# Interface substitutions in a minibinder against a bacterial NYN domain

The target is a bacterial NYN domain-containing protein, possibly a single domain of it. Its site combines helices, strands and loops, with an aromatic patch flanked by charged residues.

Target sequence: MGSPMNRLSIFVDGNNMFYAQQKNGWFFDPRRVLEYFKHEQSETTLINAFWYTGLKDPQDQRGFRDALISLGYTVRTKILKEYYDDTSGRYSQKANLDIEIVVDMFNTVDQYDRVVLFSGDGDFERAIELLRSKNTHITVVSTEGMIARELRNATDRYIDLNDIRDQIEKVDGQVP

Starting 76-residue minibinder: RRREERERLRRLIREIRRLLRFFRRYAENGDDNETIYYYQFENYFEQDISDLDALEKLLKLLKEFLKKNFKPFKEQ

Folding the sequences together gives this model.
Amino acid sequence: MGSPMNRLSIFVDGNNMFYAQQKNGWFFDPRRVLEYFKHEQSETTLINAFWYTGLKDPQDQRGFRDALISLGYTVRTKILKEYYDDTSGRYSQKANLDIEIVVDMFNTVDQYDRVVLFSGDGDFERAIELLRSKNTHITVVSTEGMIARELRNATDRYIDLNDIRDQIEKVDGQVP
Amino acid sequence: RRREERERLRRLIREIRRLLRFFRRYAENGDDNETIYYYQFENYFEQDISDLDALEKLLKLLKEFLKKNFKPFKEQ
């Protein structure tokens, strides 16, 4: 049934997923991710797909954004901020987009019936619990060694990236 | 020991930058989807540029990615 109960929104925590891909040693293809979830359950309507990432250089982010937008993603970015760590004596650059993810989830909650969240970050536990109390079905995608126990316990469904690898893995880049 | 660690860090940074320049050239001449992966590696590098263990993992991952996905690099 193509009813409101099968309206899907996908939220990809890009930074978290880079570390998950690093741990697994393989990369997923953002296009294949959308195709997988559109067809995994019958009569799914994909409402939104969001991609969240920190970027260092705004001039370079146009190509990144345009590629993801052409695949069907709405791209949220945040400029990396430089931090000095007194303990290590090092500079690093970071962006935390957890707030942006949660804001988008709740601003659009009336548009979807289920969520797929690509992140293993336990900080999403409370947001997920609240969404579930609103009758939203929550799927979390992460991998062993990256998935927080409290997040796994809070979600309705958990998918390990390795279990869907064949369906979403990047095909080798054969360039002309 | 601290001198050796800093020198190893500098060598890692130089090598990662070299590979990223190589990757950028191939991404610019290839499928737009390769640009997505280039910027993921660049952003991760910028987030942990002073963390020796993180950079070692990044270098390994970047080399493996390039070997798998770019025929000219694989033949090196």

The binder meets the site mainly through its second and third helices. Every structure and binding outcome described here is computed rather than measured. Each mutant carries substitutions in the binder and is compared with its parent, the best design so far, called the template.

## 1. Y37I

Binder Tyr37 lies against target Phe27 and Lys170 and hydrogen-bonds to the Phe28 backbone. Carrying Y37I, the binder is predicted to be impaired in binding relative to the template. Isoleucine keeps the packing but loses the hydrogen bond, and binder Asn69 loses its own, losses that may go uncompensated in this sequence.

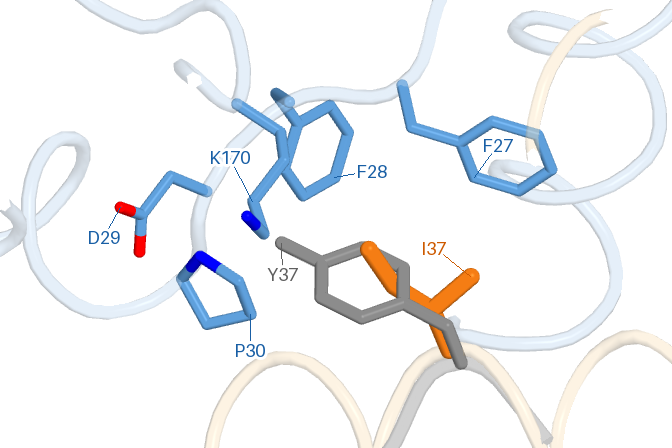
Y37I, with the old side chain gray, the new one orange, and target residues including Phe27, Phe28 and Lys170 blue. Throughout, dashed lines are the polar contacts of just the one model drawn; the description keeps to bonds found in a majority of the models.

## 2. E46D/F65Y/F70G

Binder Glu46 pairs with target Lys56, Phe65 contacts target Phe27 and Lys170, and Phe70 covers target Val175. This mutant should bind far less tightly than the template. Asp46 keeps the salt bridge, but Tyr65 leaves Phe27 and Gly70 leaves Val175. Glycine may also loosen its loop, though no substitution is isolated.

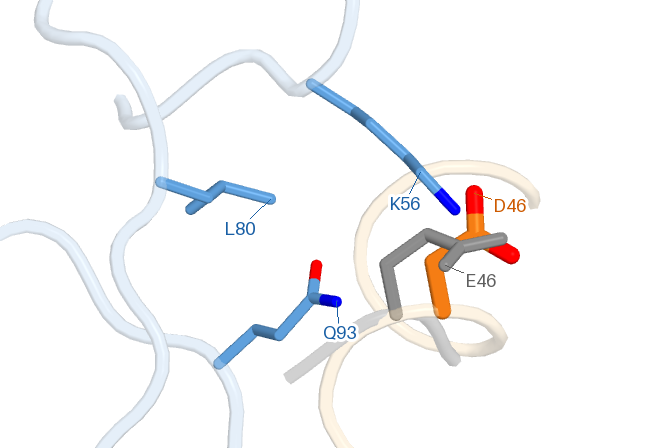
E46D beside target Lys56, Leu80 and Gln93.

## 3. N29Q/E34K/L61Q

Binder Asn29 has no stable partner, Glu34 pairs with target Lys170, and Leu61 rests on target Gln22 and Phe27. Predicted binding is far weaker than the template's. No reliable complex emerges, so charge repulsion at position 34 and lost hydrophobic packing at 61 are only plausible causes.

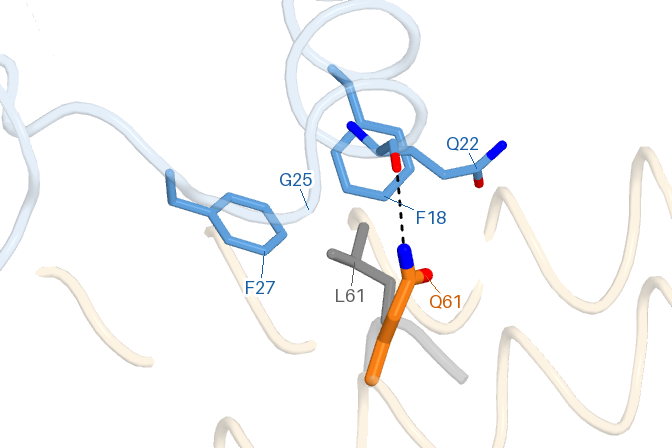
L61Q with target Phe18, Gln22 and Phe27.

## 4. Y44N

Binder Tyr44, in helix 2, contacts target Phe18, Tyr19 and Gln22, hydrogen-bonding to the last. With Y44N, the binder is predicted to improve on the template, and replaces it. Asn44 retains Phe18 and hydrogen-bonds to Tyr19, suggesting that a compact polar residue fits more easily beside these rings.

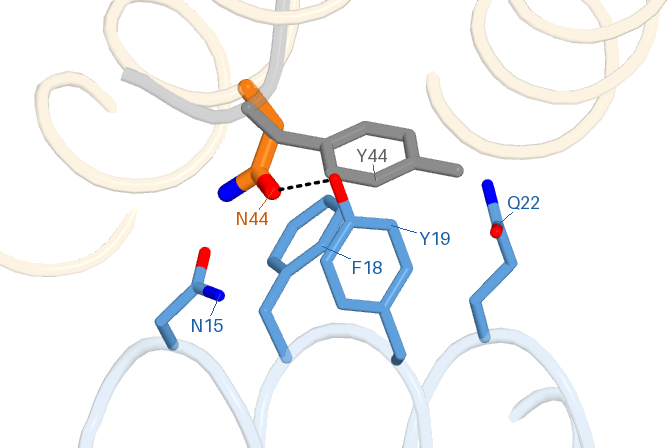
Y44N among target Phe18, Tyr19 and Gln22.

## 5. N33S/A54E/K57R

Binder Asn33 grazes target Arg31 and Leu71, Ala54 has no persistent contact, and Lys57 just reaches target Gln22. The mutant should bind less tightly than the template. Ser33 disengages, Arg57 settles against Gln22, and Glu54 skims target Tyr19 and Gln22. An unpaired charge at that edge may be costly.

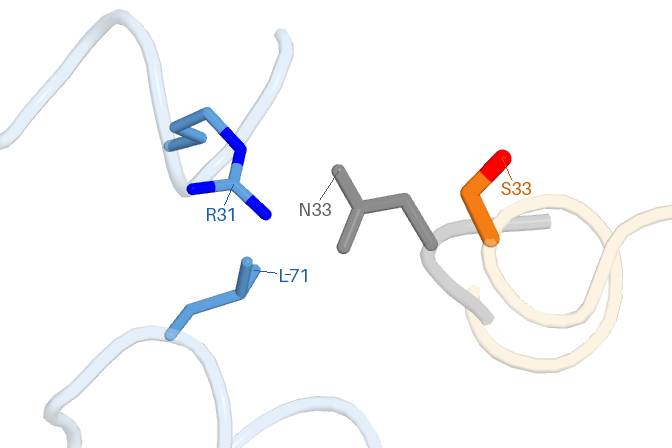
N33S near target Arg31 and Leu71.

## 6. E34W/L61F

Binder Glu34 forms a salt bridge with target Lys170, while Leu61, in helix 3, touches target Phe18, Gln22 and Phe27. Computed binding is stronger than the template's, and both substitutions are carried forward. Trp34 lies along target Lys170 and Gly173, and Phe61 adds target Gln21, Gly25 and Trp26. The larger rings probably cover the surface more fully, although either could be responsible.

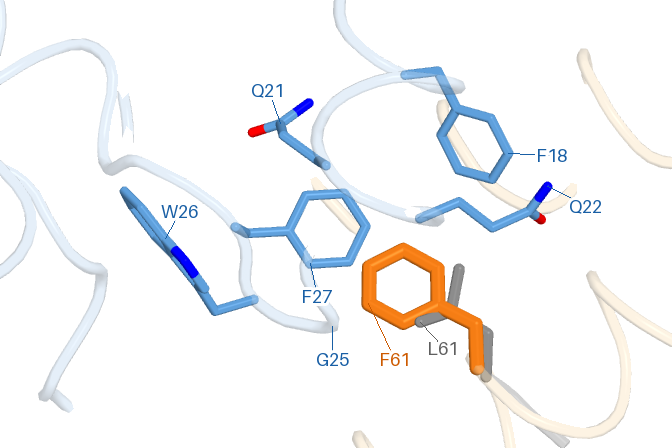
L61F with target Phe18, Gln21, Gln22, Gly25, Trp26 and Phe27.

## 7. E42Q/E46M/L58A

Binder Glu42 hydrogen-bonds to target Gln61 near Asp60, Glu46 pairs with target Lys56, and Leu58 contacts target Phe18. Carrying these substitutions, the binder is modelled as impaired relative to the template. Gln42 scarcely reaches Gln61, Met46 gains a backbone hydrogen bond to target Gln93 but loses the salt bridge, and Ala58 falls short of Phe18. Any of these losses could contribute.

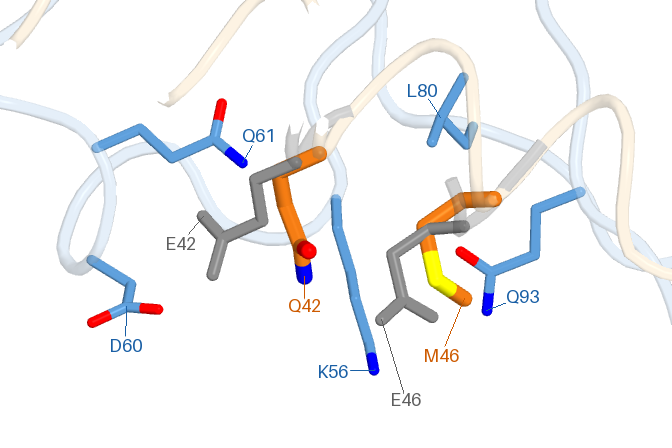
E46M and E42Q near target Lys56, Asp60, Gln61 and Gln93.

## 8. D51E/L58Y/K71L

Binder Asp51 has no lasting contact, Leu58 meets target Phe18, and Lys71 brushes target Pro176. This mutant should bind about as well as the template, which is retained. Glu51 stays free, Tyr58 keeps Phe18, and Leu71 forms a backbone hydrogen bond with target Val175. Position 58 apparently accommodates either bulky residue.

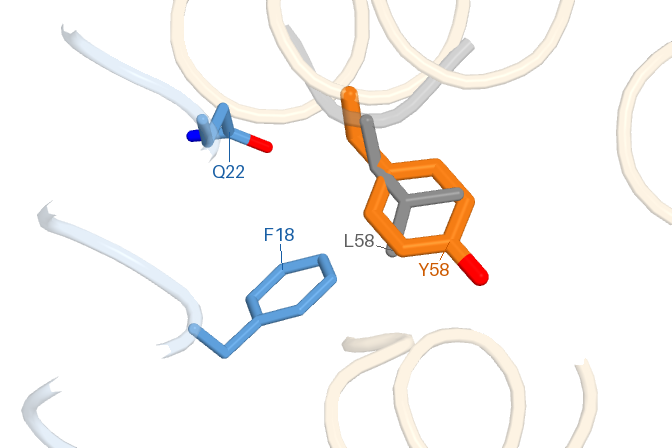
L58Y beside target Phe18 and Gln22.

## 9. N44P/D51E/F65L

Binder Asn44 and Phe65 rest on target Phe18 and Phe27 respectively, while Asp51 has no partner. Binding is predicted to be far weaker than the template's. The mutant cannot be placed with confidence. Proline, lacking a backbone amide hydrogen, may disrupt helix 2, and losing the ring at 65 may compound this.

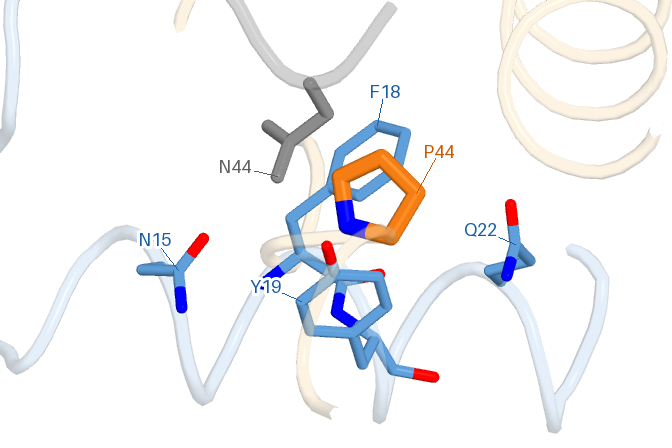
N44P, laid onto the template's pose, near target Phe18, Tyr19 and Gln22.

## 10. W34D

Binder Trp34 lies against target Lys170 and Gly173. With W34D, predicted binding is essentially unchanged, and the template stays. Asp34 forms a salt bridge with Lys170, so charge pairing seems to serve as well as packing. This points indirectly to Phe61 as the source of the gain in mutant 6.

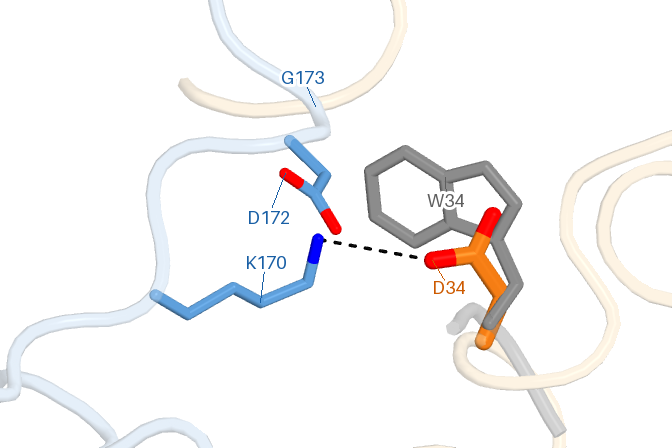
W34D near target Lys170, Asp172 and Gly173.

## 11. R24K/D32P/K68E

Binder Arg24 pairs with target Asp60, Asp32 grazes target Ala67, and Lys68 sits between target Glu169 and Arg165. The mutant should roughly match the template in binding and is not adopted. Lys24 keeps its salt bridge, and Pro32 meets Ala67 at the start of helix 2, where proline is generally tolerated. Glu68 disengages, perhaps shedding an attraction and a repulsion that balanced.

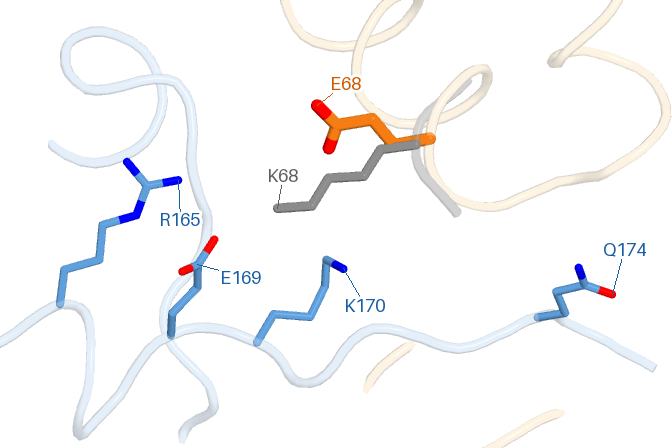
K68E near target Arg165 and Glu169.

## 12. Q40M/F61Y/F65L

Binder Gln40 contacts target Phe18, Phe27 and Phe64, Phe61 spans the target patch from Phe18 to Phe27, and Phe65 also touches that last ring. Modelled binding is far weaker than the template's. Met40 shifts to target Trp51, Tyr61 keeps only target Trp26 and Phe27, and Leu65 loses contact. Their combined retreat from the aromatic patch is the likely cause.

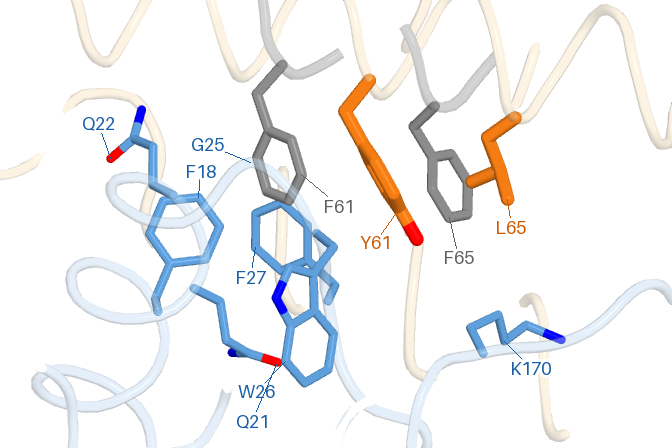
F61Y and F65L with target Phe18, Trp26 and Phe27.

## 13. E42K

Binder Glu42 hydrogen-bonds to target Gln61, close to the like-charged target Asp60. Carrying E42K, the binder is expected to be about unchanged in binding, so the template stands. Lys42 pairs with Asp60, but the gain may be offset as binder Glu46 loses its salt bridge and binder Asn43 its hydrogen bonds to the target backbone.

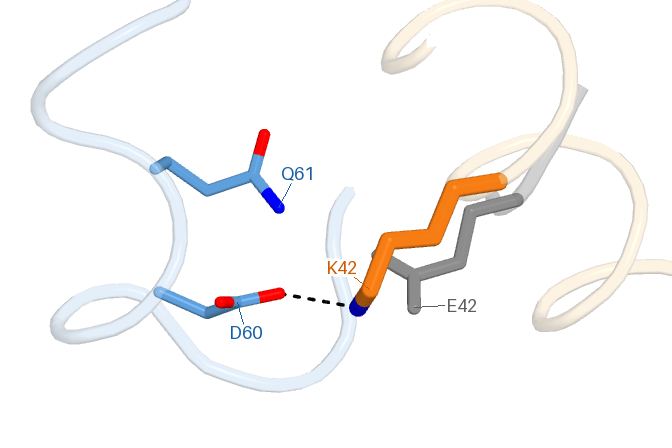
E42K beside target Asp60 and Gln61.

## 14. K57R

Binder Lys57, in helix 3, leans on target Gln22. The K57R mutant should bind about as well as the template, which is kept. Arginine preserves the charge but only skims Gln22, suggesting that this contact contributes little.

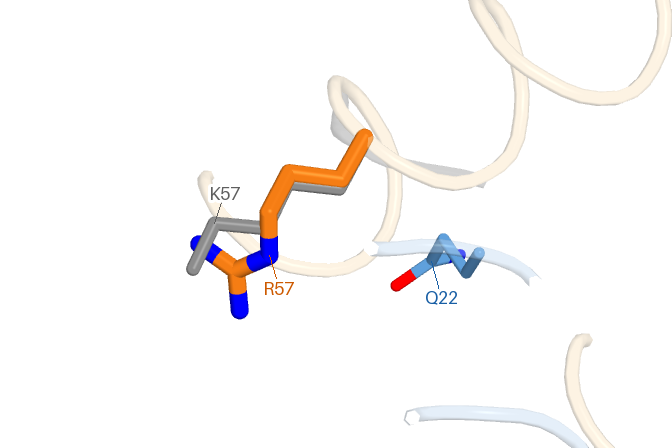
K57R beside target Gln22.

## 15. A54E/F61L

Binder Ala54 lacks a regular partner, whereas Phe61 reaches across the target's aromatic patch. Predicted binding is weaker than the template's. Leu61 gives up target Gln21 and Trp26, and Glu54 brushes target Tyr19 and Gln22. This fits a preference for phenylalanine, but A54E, shared with mutant 5, could also be responsible.

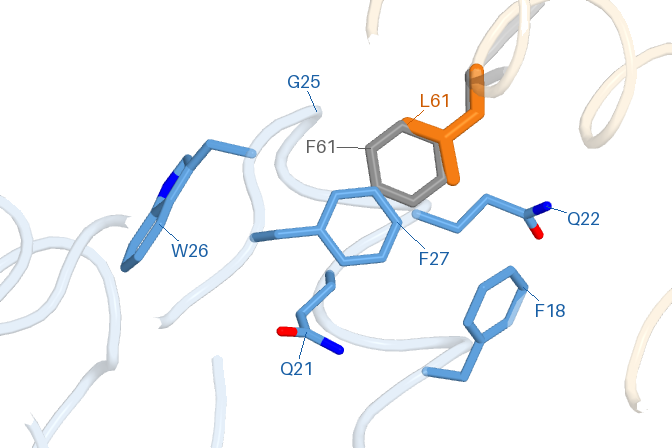
F61L with target Phe18, Gln21, Trp26 and Phe27.

## 16. N33S/Y37I/F65Y

Binder Asn33 grazes target Lys170, Tyr37 contacts target Phe27, Lys170 and the Phe28 backbone, and Phe65 rests on target Phe27. Carrying all three substitutions, the binder is predicted to improve in binding and becomes the template. Ser33 hydrogen-bonds to target Asp29 and meets Lys170, while Ile37 and Tyr65 preserve the packing. Binder Asp31 also gains a salt bridge to Lys170. Each substitution previously appeared in a poorer mutant, so context evidently matters: the new polar contacts may compensate for the lost bond to Phe28.

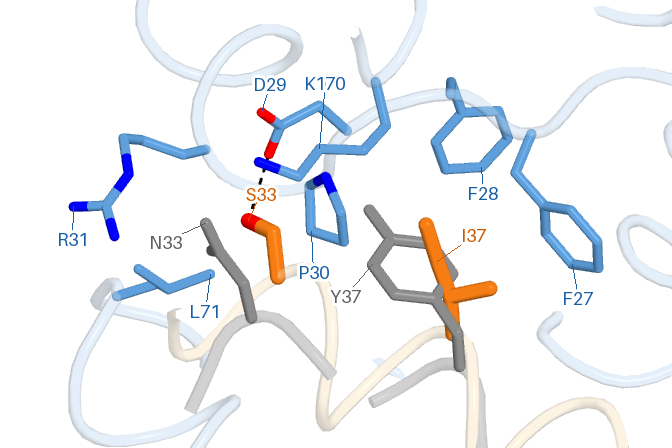
Y37I and N33S near target Phe27, Asp29 and Lys170.

## 17. F41M/Q47T/Y65K

Binder Phe41 bridges target Phe18 and Phe27, Gln47 contacts target Asn15, Leu80 and Gln93, and Tyr65 covers target Phe27. This mutant should bind less tightly than the template. Met41 and Lys65 keep those aromatic partners, the lysine adding a hydrogen bond to the target Gly25 backbone, but Thr47 retains only Gln93. Shorter reach at 47 or the removal of two rings may explain the decline.

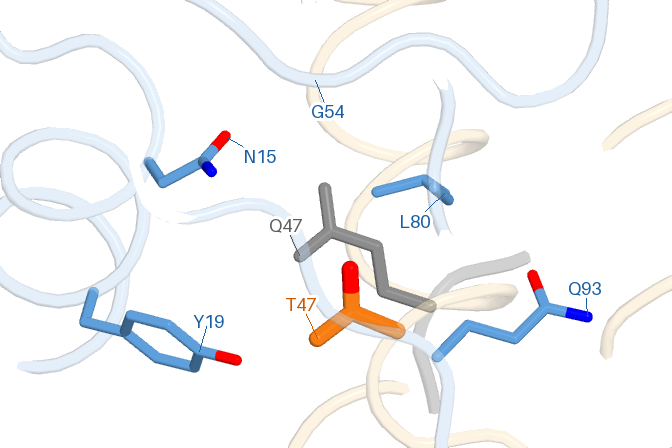
Q47T near target Asn15, Leu80 and Gln93.

## 18. I36V/E42K

Binder Ile36 sits among target Pro30, Trp51, Phe64, Ala67, Leu68 and Leu71, while Glu42 hardly reaches target Gln61. Computed binding is on par with that of the template, which remains. Val36 loses only Leu71, apparently still filling the pocket adequately. Lys42 again pairs with target Asp60 while binder Glu46 loses its salt bridge, perhaps an even exchange.

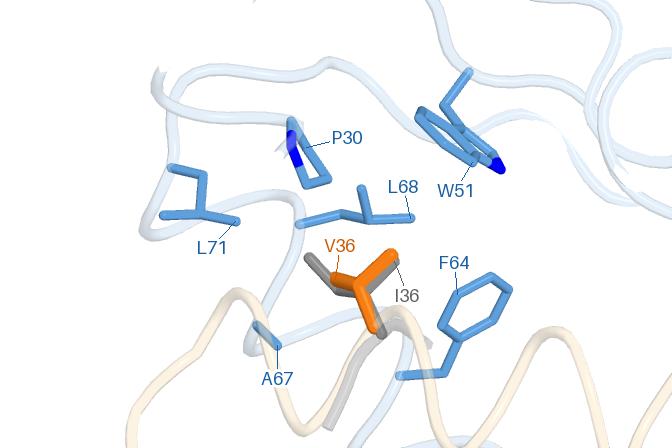
I36V among target Pro30, Trp51, Phe64 and Leu71.

## What the predictions favor

The best design is mutant 16, which carries N33S/E34W/Y37I/Y44N/L61F/F65Y relative to the start. It is predicted to bind far better than the starting design, with a confidently modelled interface.

Final sequence: RRREERERLRRLIREIRRLLRFFRRYAENGDDSWTIIYYQFENNFEQDISDLDALEKLLKFLKEYLKKNFKPFKEQ

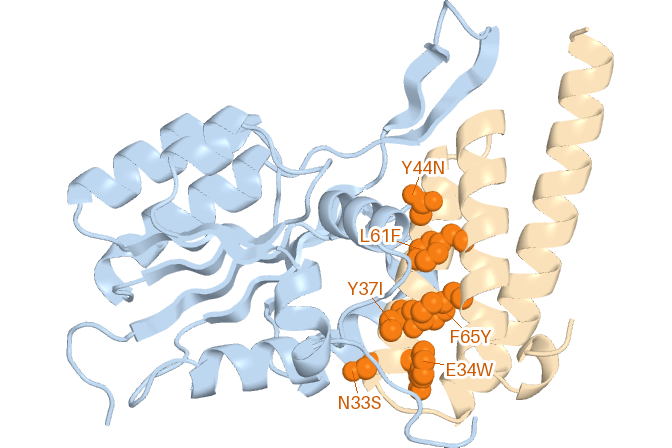
The final complex, with the target pale blue, the binder pale orange and the substituted side chains as orange spheres.

The predictions favor thorough coverage of target Phe18 and Phe27, supplied by binder Phe41 and Phe61, a bulky residue at 58 and an aromatic ring at 65, with Gln40 alongside. A branched hydrophobic residue at binder position 36 suits the neighboring pocket, and asparagine is preferred to tyrosine at 44, the only gain traced to a single substitution.

Around this core, the favored design pairs binder Ser33 with target Asp29, Glu46 with target Lys56, and Gln47 with target Asn15. Binder position 34 can meet target Lys170 with tryptophan or aspartate. Isoleucine at 37 depends on its surroundings, while lysine at 42 or arginine at 57 makes little difference.

The models argue against proline within helix 2 at 44, lysine at 34, glutamate at 54, alanine at 58, polar residues at 61, non-aromatic residues at 65 and glycine at 70. Each was tested only alongside other substitutions, so these cautions remain inferences.